Q: The target is small ribosomal subunit protein bS16, from the Terrabacteria group.

Target sequence: MAVRIRLKRFGAKKQPSYRFVVADSREARNGKYIEALGYYNPMTEPATIVVDAEKTREWIKNGALPTESVRMLLVRAGIWDQVKGGRREGSPAKAAEMAAPNATATEAGRPPEA

Starting antibody Fv, with each chain numbered sequentially: VH: QVQLQESGPGLVKPSETLSLTCTVSGGSISRGIFGLGWIRQPPGKGLEWIGSIFVNVFTDYNPSLKSRVTISVDTSKNQFSLKMNSMTAADTAVYYCARMLTEPGNPFGVVYYKAFDYWGQGTLVTVSS VL: QSALTQPPSVSGAPGQRVAISCTGSSANIGAGSYVHWYQQLPRTAPKLLIYGNNKRPSGVPDRFSGSQSGTSASLVITGLQPEDEADYFCQSRDSSLSALVFGTGTKVTVL

Modelled complex:
């Protein structure tokens, strides 16, 4: 099974905001997620992207796979190189182990934590 | 250059509430992406993380202290605050505020680390009758 | 919080190399959490010395270096100077404690 880093939408129809979340690839896009990694608000001027270095590097290093949308946003924000780390060393099996029931889980609607 | 200065009472009685303020100068906490942590150090001992706040993004607390700690911000005064209820002698320490390290990408992207790159001088808080 | 253990003290003569270990666990360093290092001179606030395992902030001499392997990290000081006499702390995130944790601290003595 694969663990993904993907966007999860929050906010009202006219005031969208998004979180970067770690989720099991089998979960629906608006379903449960394991952990929040960051925040994207397209409505601010300029748009705001804030990403947790520790959690993001940890998940990617251990095999979590960012979606193309996530990667492109991080590249566009100029922070992809800072968080991608040494991806070759991670594996989907390790990321799935981190996602086990005793890992920290966050319900939708919460802001990212430190 | 950004500067941080802690202020508040140096002496607190047992069971009372500590209130400390961290004043930021040389930059605005409301216009930029700004994170701050509170860290304490009992005399002659190591460092303990109390909690962190990233303005408009998150607030997070050490679970061992969370039930009695509140971290807040007043952007109009360019200040952060720490409240800690139910003080005991074990809470006697130097209290520091410190800026959370960030590495910017471009104007709308930032990565933050849970490291602290600029610290205030610290303020000693003694809990005694 | 003793999730990160350091030797209580290390010493060296001027010009020598000293290394400070930071021993963690699978819940922190072993999970891929970054290690950061601070120097604390007597009666002063800590100063960030190394972040992200091995990065130096501007103004930190290149004789300070950091590394991480497995569940442990190391701070190395080459060309030891008298002004390096201080306490040194590592720091990381611990997932089981849901907290940032500092190491037990190491006093470096310059002989």

A: Every structure and outcome discussed here is computed rather than measured.

Q: What does the first step, light N53W in CDR-L2, do?

A: It ranks about level with the starting design, which remains the baseline. Asparagine and tryptophan both only graze target R57, so the larger ring finds little to grip.

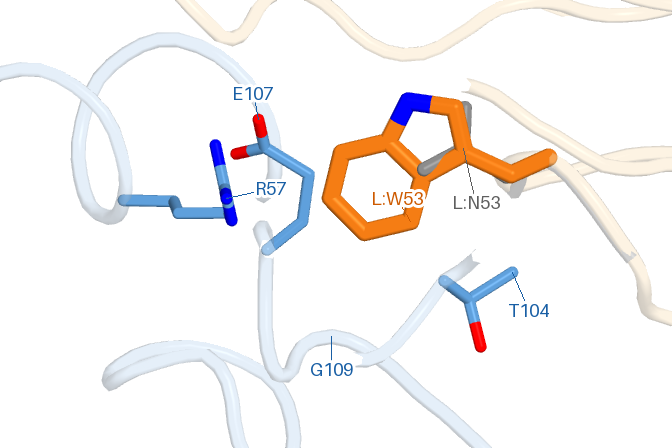
Light N53W is shown with target R57, T104, E107 and G109, with the old side chain gray, the new one orange and target residues blue. Only one of the repeated predictions is pictured each time, with dashes for its possible hydrogen bonds; the text follows the consensus of the predictions, so the two can differ.

Q: And heavy F54Y in CDR-H2?

A: The predicted effect is neutral, and the swap is dropped. With its added hydroxyl, the ring leaves target V50 and merely brushes target D52. The pose shifts, gaining a salt bridge between heavy D60 and target K55 but losing some heavy V111 packing, changes that may cancel.

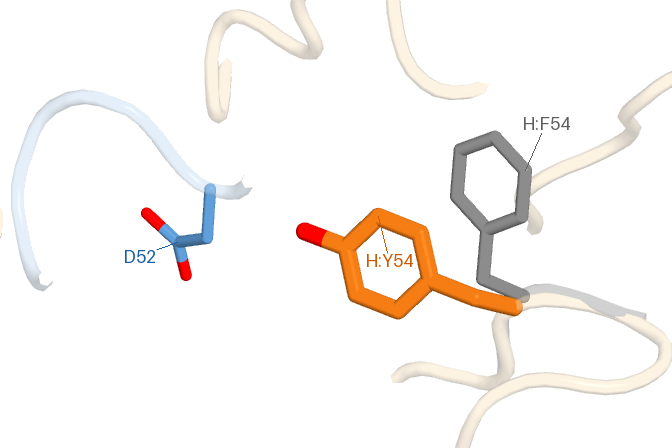
Heavy F54Y is shown with target D52.

Q: What about heavy V110D in CDR-H3 with light Y34F in CDR-L1?

A: The pair ranks worse and is set aside. In the baseline, heavy V110 forms backbone hydrogen bonds with target strand residues I49 and V51, while light Y34 rests against a target helix. The variant has no reliable pose. A charge beside that nonpolar strand may be costly, though the missing tyrosine hydroxyl could also matter.

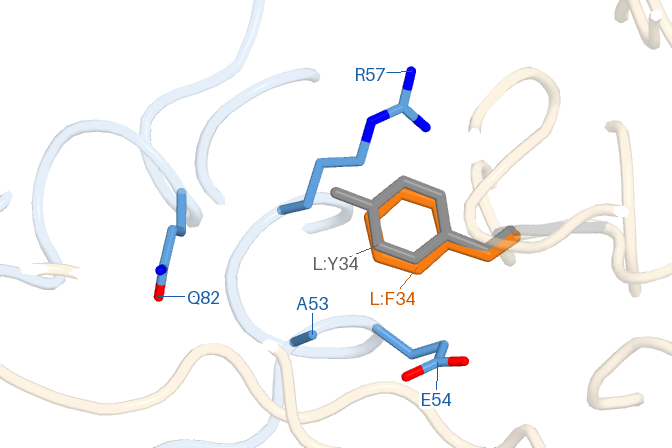
Light Y34F is shown with target A53, E54, R57 and Q82.

Q: How does heavy F58L fare with light H36R?

A: The ranking hardly moves, so the baseline stands. Light R36 turns a hydrogen bond with target E54 into a salt bridge, and heavy L58 skims target A36 and G38. However, the shifted pose loses the backbone bond between heavy V110 and target V51, perhaps offsetting the gain.

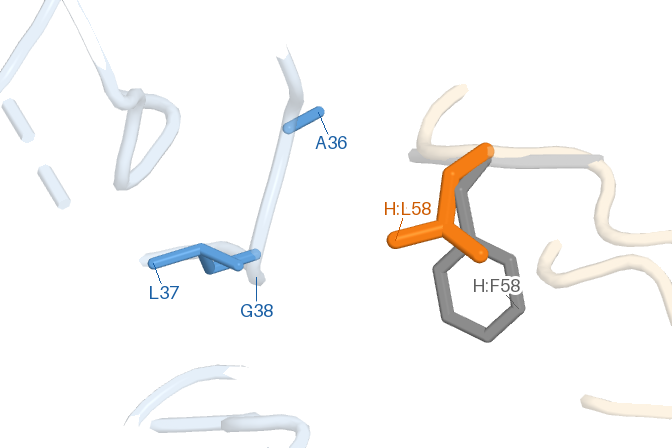
Heavy F58L is shown with target A36, L37 and G38.

Q: What comes of heavy V110F with light S98P in CDR-L3?

A: This step is superior by the score and becomes the baseline. Heavy F110 keeps the backbone bonds to target I49 and V51, and light position 98 has no lasting contact before or after. The contacts do not explain the gain, and neither swap can be credited alone.

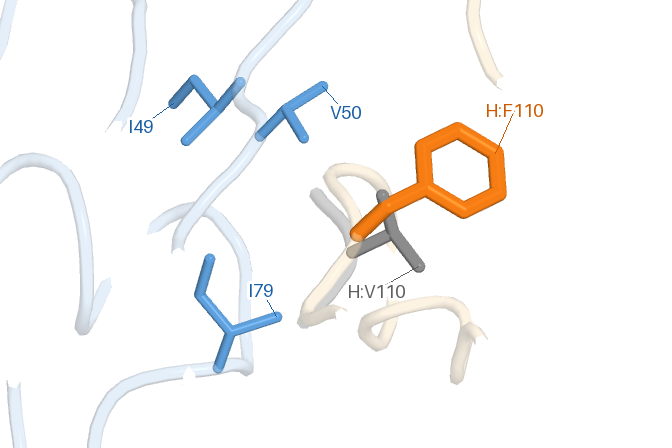
Heavy V110F is shown with target I49, V50 and I79.

Q: What happens with light Y34V/R93I?

A: The predicted effect is strongly negative, and both swaps are discarded. In the baseline, light Y34 lies against target A53, E54 and R57, while light R93 forms a salt bridge with target E58 despite the like charge of target K55 nearby. The variant cannot be placed with confidence. Short nonpolar side chains probably suit this charged helix poorly.

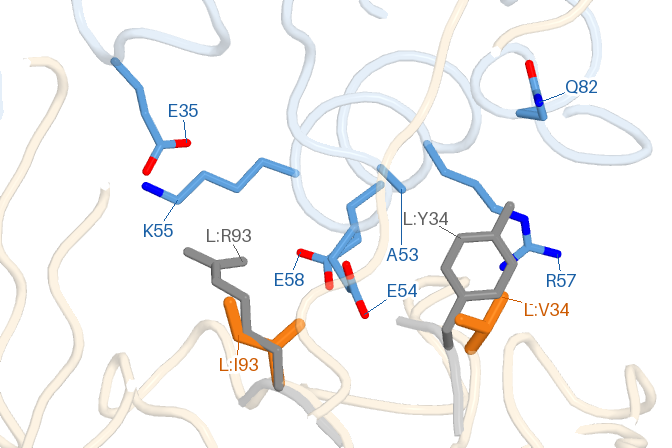
Light Y34V/R93I is shown with target residues including A53, E54, K55, R57 and E58.

Q: And heavy G105D in CDR-H3 with light R93W?

A: It ranks far worse, leaving the baseline in place. Heavy G105 sits at the edge of target A77, G78 and I79, which offer aspartate no positive partner, and tryptophan cannot replace the salt bridge to target E58. Either could be responsible, since the new pose is too uncertain to interpret.

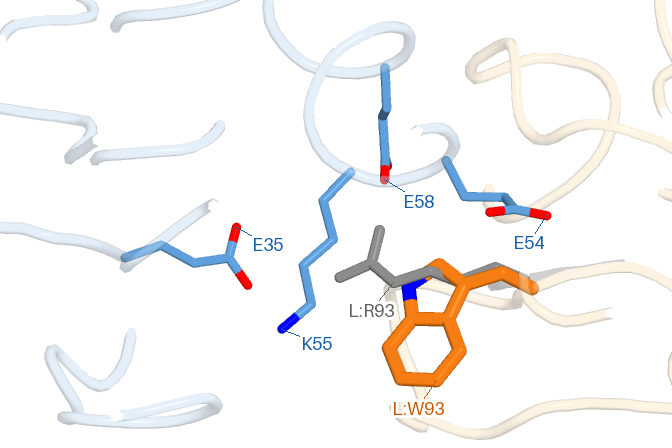
Light R93W is shown with target E35, E54, K55 and E58.

Q: How does heavy D60S/F110H compare?

A: It is expected to hurt and is not kept. Heavy position 60 has no stable contact in either design, and heavy H110 retains its backbone bonds. The pose moves, however, and heavy K114 loses its packing and backbone bond with target E54. Heavy position 110 may prefer a nonpolar side chain, although no step isolates it.

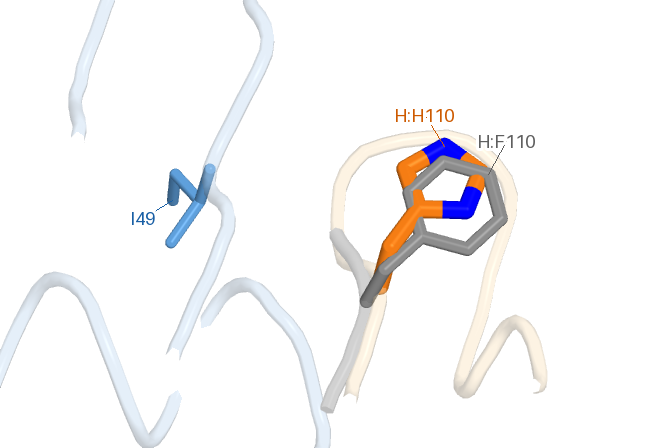
Heavy F110H is shown with target I49.

Q: What about heavy F58S/Y113I, in CDR-H2 and CDR-H3?

A: This pair ranks better and is carried forward. Heavy S58 grazes target K55, where phenylalanine had no steady partner, and heavy I113 gives up the tyrosine's contact with target A53. The binder resettles, bringing heavy N56 against target Y39 and heavy V57 against target A36. Losing bulk may let CDR-H2 reach that strand, but the two swaps' roles cannot be separated.

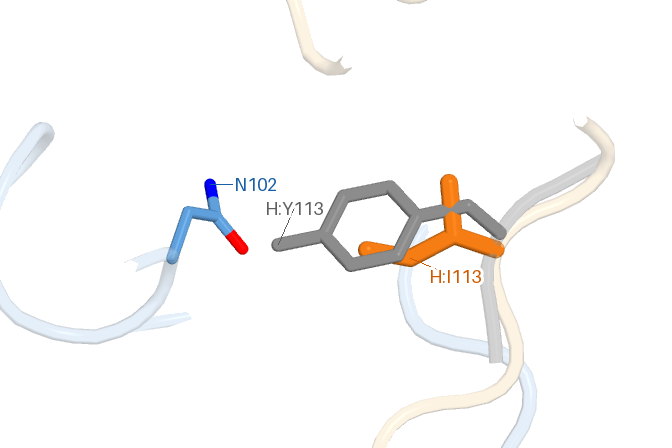
Heavy Y113I is shown with target N102.

Q: What do the lysines of heavy G32K/T102K do?

A: The variant is far inferior by the score, so the baseline holds. Neither lysine engages the target, and the faint contact of heavy T102 with target V50 disappears. Heavy N56 also leaves target Y39 as the pose shifts. These changes do not clearly explain so large a drop.

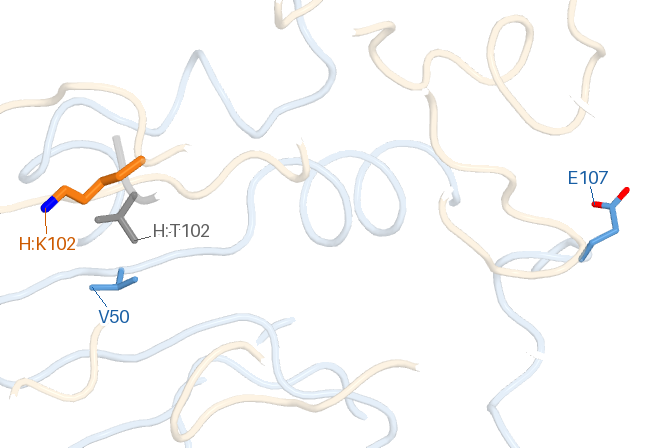
Heavy T102K is shown with target V50 and E107.

Q: And heavy K114N with light Y34S?

A: The predicted effect is negative, and neither swap stays. Heavy K114 forms salt bridges with target D52 and E54, which the shorter, neutral asparagine scarcely reaches. Light S34 keeps a backbone hydrogen bond to target E54 but loses the ring's packing. Both losses plausibly loosen the modelled hold on this acidic patch.

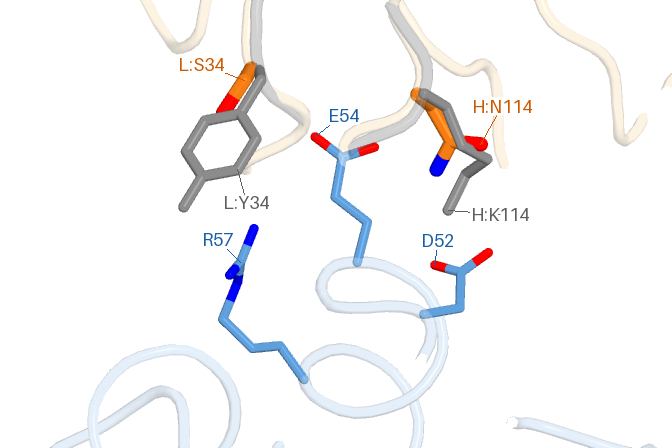
Light Y34S and heavy K114N are shown with target D52, E54 and R57.

Q: What does heavy G105V do by itself?

A: It is expected to help and joins the baseline. Glycine only skirts target A77, G78 and I79, whereas valine nestles against target G78. The pose adjusts, adding a hydrogen bond from light S95 to target E58 while shedding some packing elsewhere. A small nonpolar side chain seems to fill space beside this target loop.

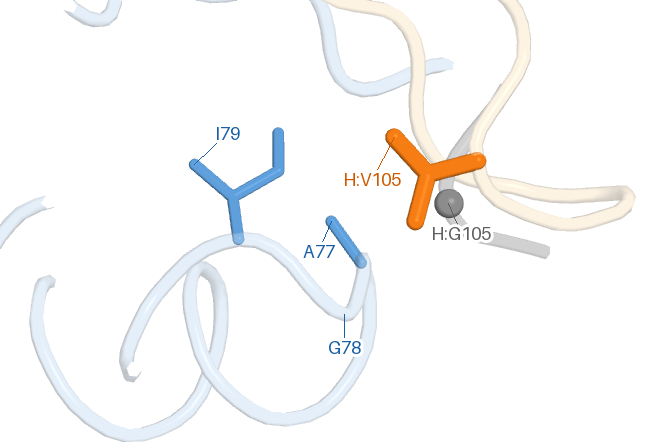
Heavy G105V is shown with target A77, G78 and I79.

Q: How about heavy R31N/Y112W, in CDR-H1 and CDR-H3?

A: It is about even by the score and is not adopted. Heavy N31 loses the arginine's hydrogen bonds to target P46, A47 and T48. Heavy W112 preserves the contacts with target V50 and V51 and adds packing against target D52, which may compensate.

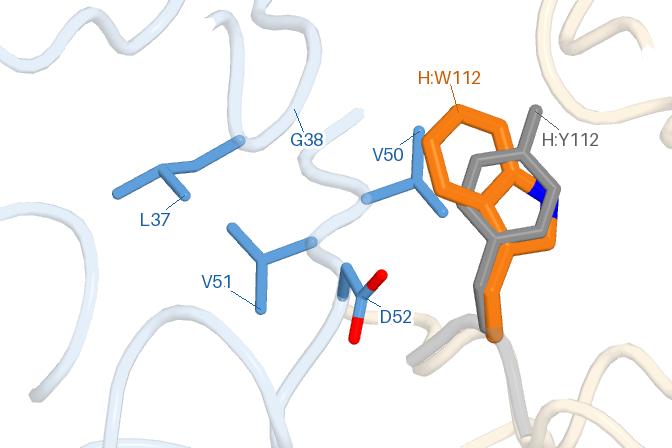
Heavy Y112W is shown with target L37, G38, V50, V51 and D52.

Q: What follows from heavy P107I in CDR-H3?

A: It is expected neither to help nor to hurt, so proline stays. Isoleucine presses against target P46, which proline only brushes, but the closer contact apparently adds little.

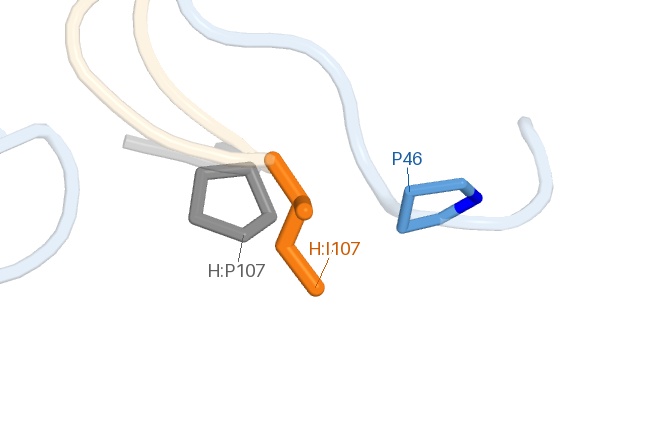
Heavy P107I is shown with target P46.

Q: And heavy N56E/Y112N?

A: The design ranks about the same, and the baseline is unchanged. Heavy E56 loses packing against target Y39, and heavy N112 against target V50, but their backbone bonds to target R19 and V51 survive. In the shifted pose, heavy F34 covers both vacated residues, possibly making up the difference.

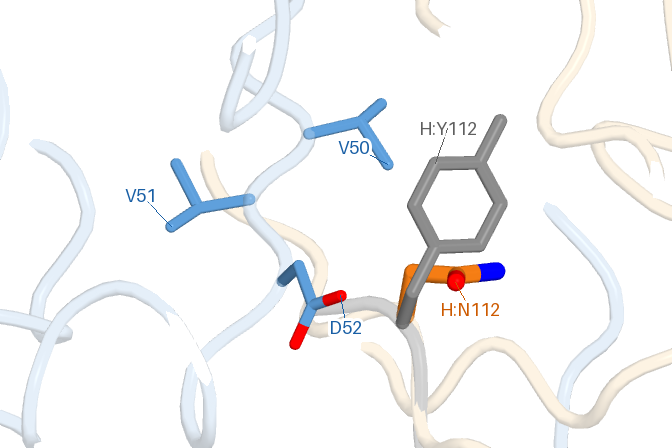
Heavy Y112N is shown with target V50, V51 and D52.

Q: Where does heavy D60N/F108L land?

A: Its predicted effect is negligible, and it is left out. Heavy N60 forfeits the salt bridge to target K55. Heavy L108 loses the ring's contacts with target P46 and A47, yet still meets target R76 and bonds to the backbone of target I49. The lost contacts appear dispensable here.

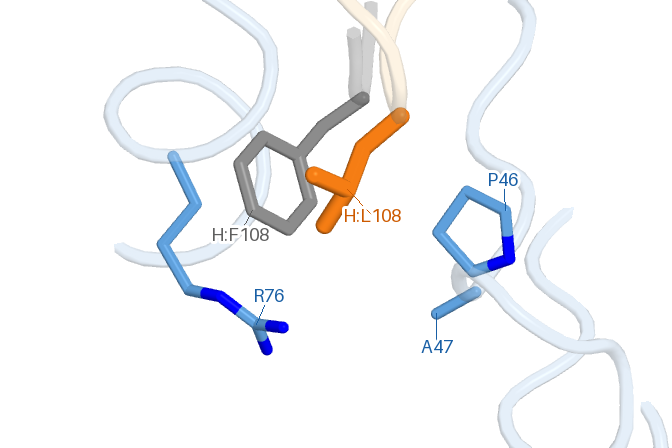
Heavy F108L is shown with target P46, A47 and R76.

Q: What about heavy P107S/G109T, both in CDR-H3?

A: This step is expected to hurt greatly and is rejected. Heavy S107 remains marginal to target P46, while heavy T109 pushes against target I49 and A77, which glycine hardly meets. The pose shifts, heavy V105 leaves target G78, and heavy N106 loses its bond to the backbone of target R76. The loop may need glycine's small size or flexibility, though serine could contribute.

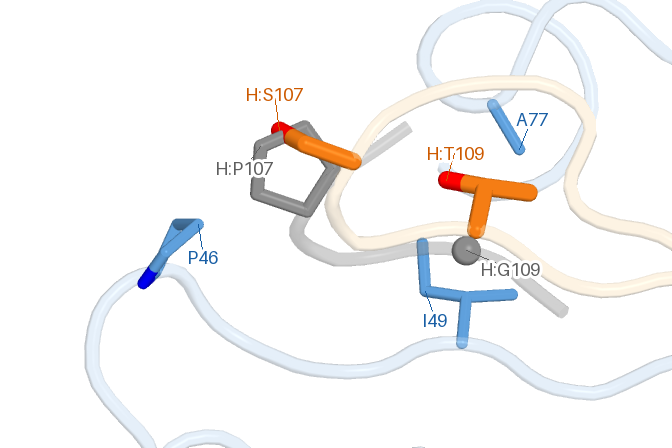
Heavy P107S/G109T is shown with target P46, I49 and A77.

Q: Which design is best overall?

A: The one carrying heavy F58S/G105V/V110F/Y113I and light S98P. It ranks far better than the start, and its interface is predicted with confidence.

Final sequence: VH: QVQLQESGPGLVKPSETLSLTCTVSGGSISRGIFGLGWIRQPPGKGLEWIGSIFVNVSTDYNPSLKSRVTISVDTSKNQFSLKMNSMTAADTAVYYCARMLTEPVNPFGFVYIKAFDYWGQGTLVTVSS VL: QSALTQPPSVSGAPGQRVAISCTGSSANIGAGSYVHWYQQLPRTAPKLLIYGNNKRPSGVPDRFSGSQSGTSASLVITGLQPEDEADYFCQSRDSSLPALVFGTGTKVTVL

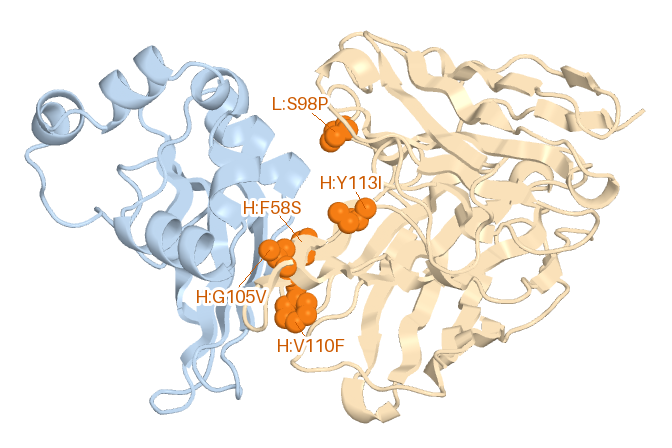
The final complex is shown with the target pale blue, the binder pale orange and the side chains that differ from the start as orange spheres.

Q: What does this target want from a binder?

A: The predictions favor a CDR-H3 that pairs with the backbone of target I49 and V51 through heavy positions 108, 110 and 112. Heavy 108 and 112 appear tolerant of other side chains, while heavy 110 seems best nonpolar. Valine at heavy 105, against target G78, is the only gain traced to a single swap. Smaller residues at heavy 58 and 113 are favored together, with CDR-H2 lying along target A36 to Y39.

Around the charged helix, the predictions favor positive side chains at heavy 114 and light 93, facing target D52 and E58, and tyrosine at light 34 against target E54. They argue against giving those up, and against aspartate at heavy 105 or 110, lysines at heavy 32 and 102, or added bulk at heavy 109, though each of these cautions rests on paired swaps.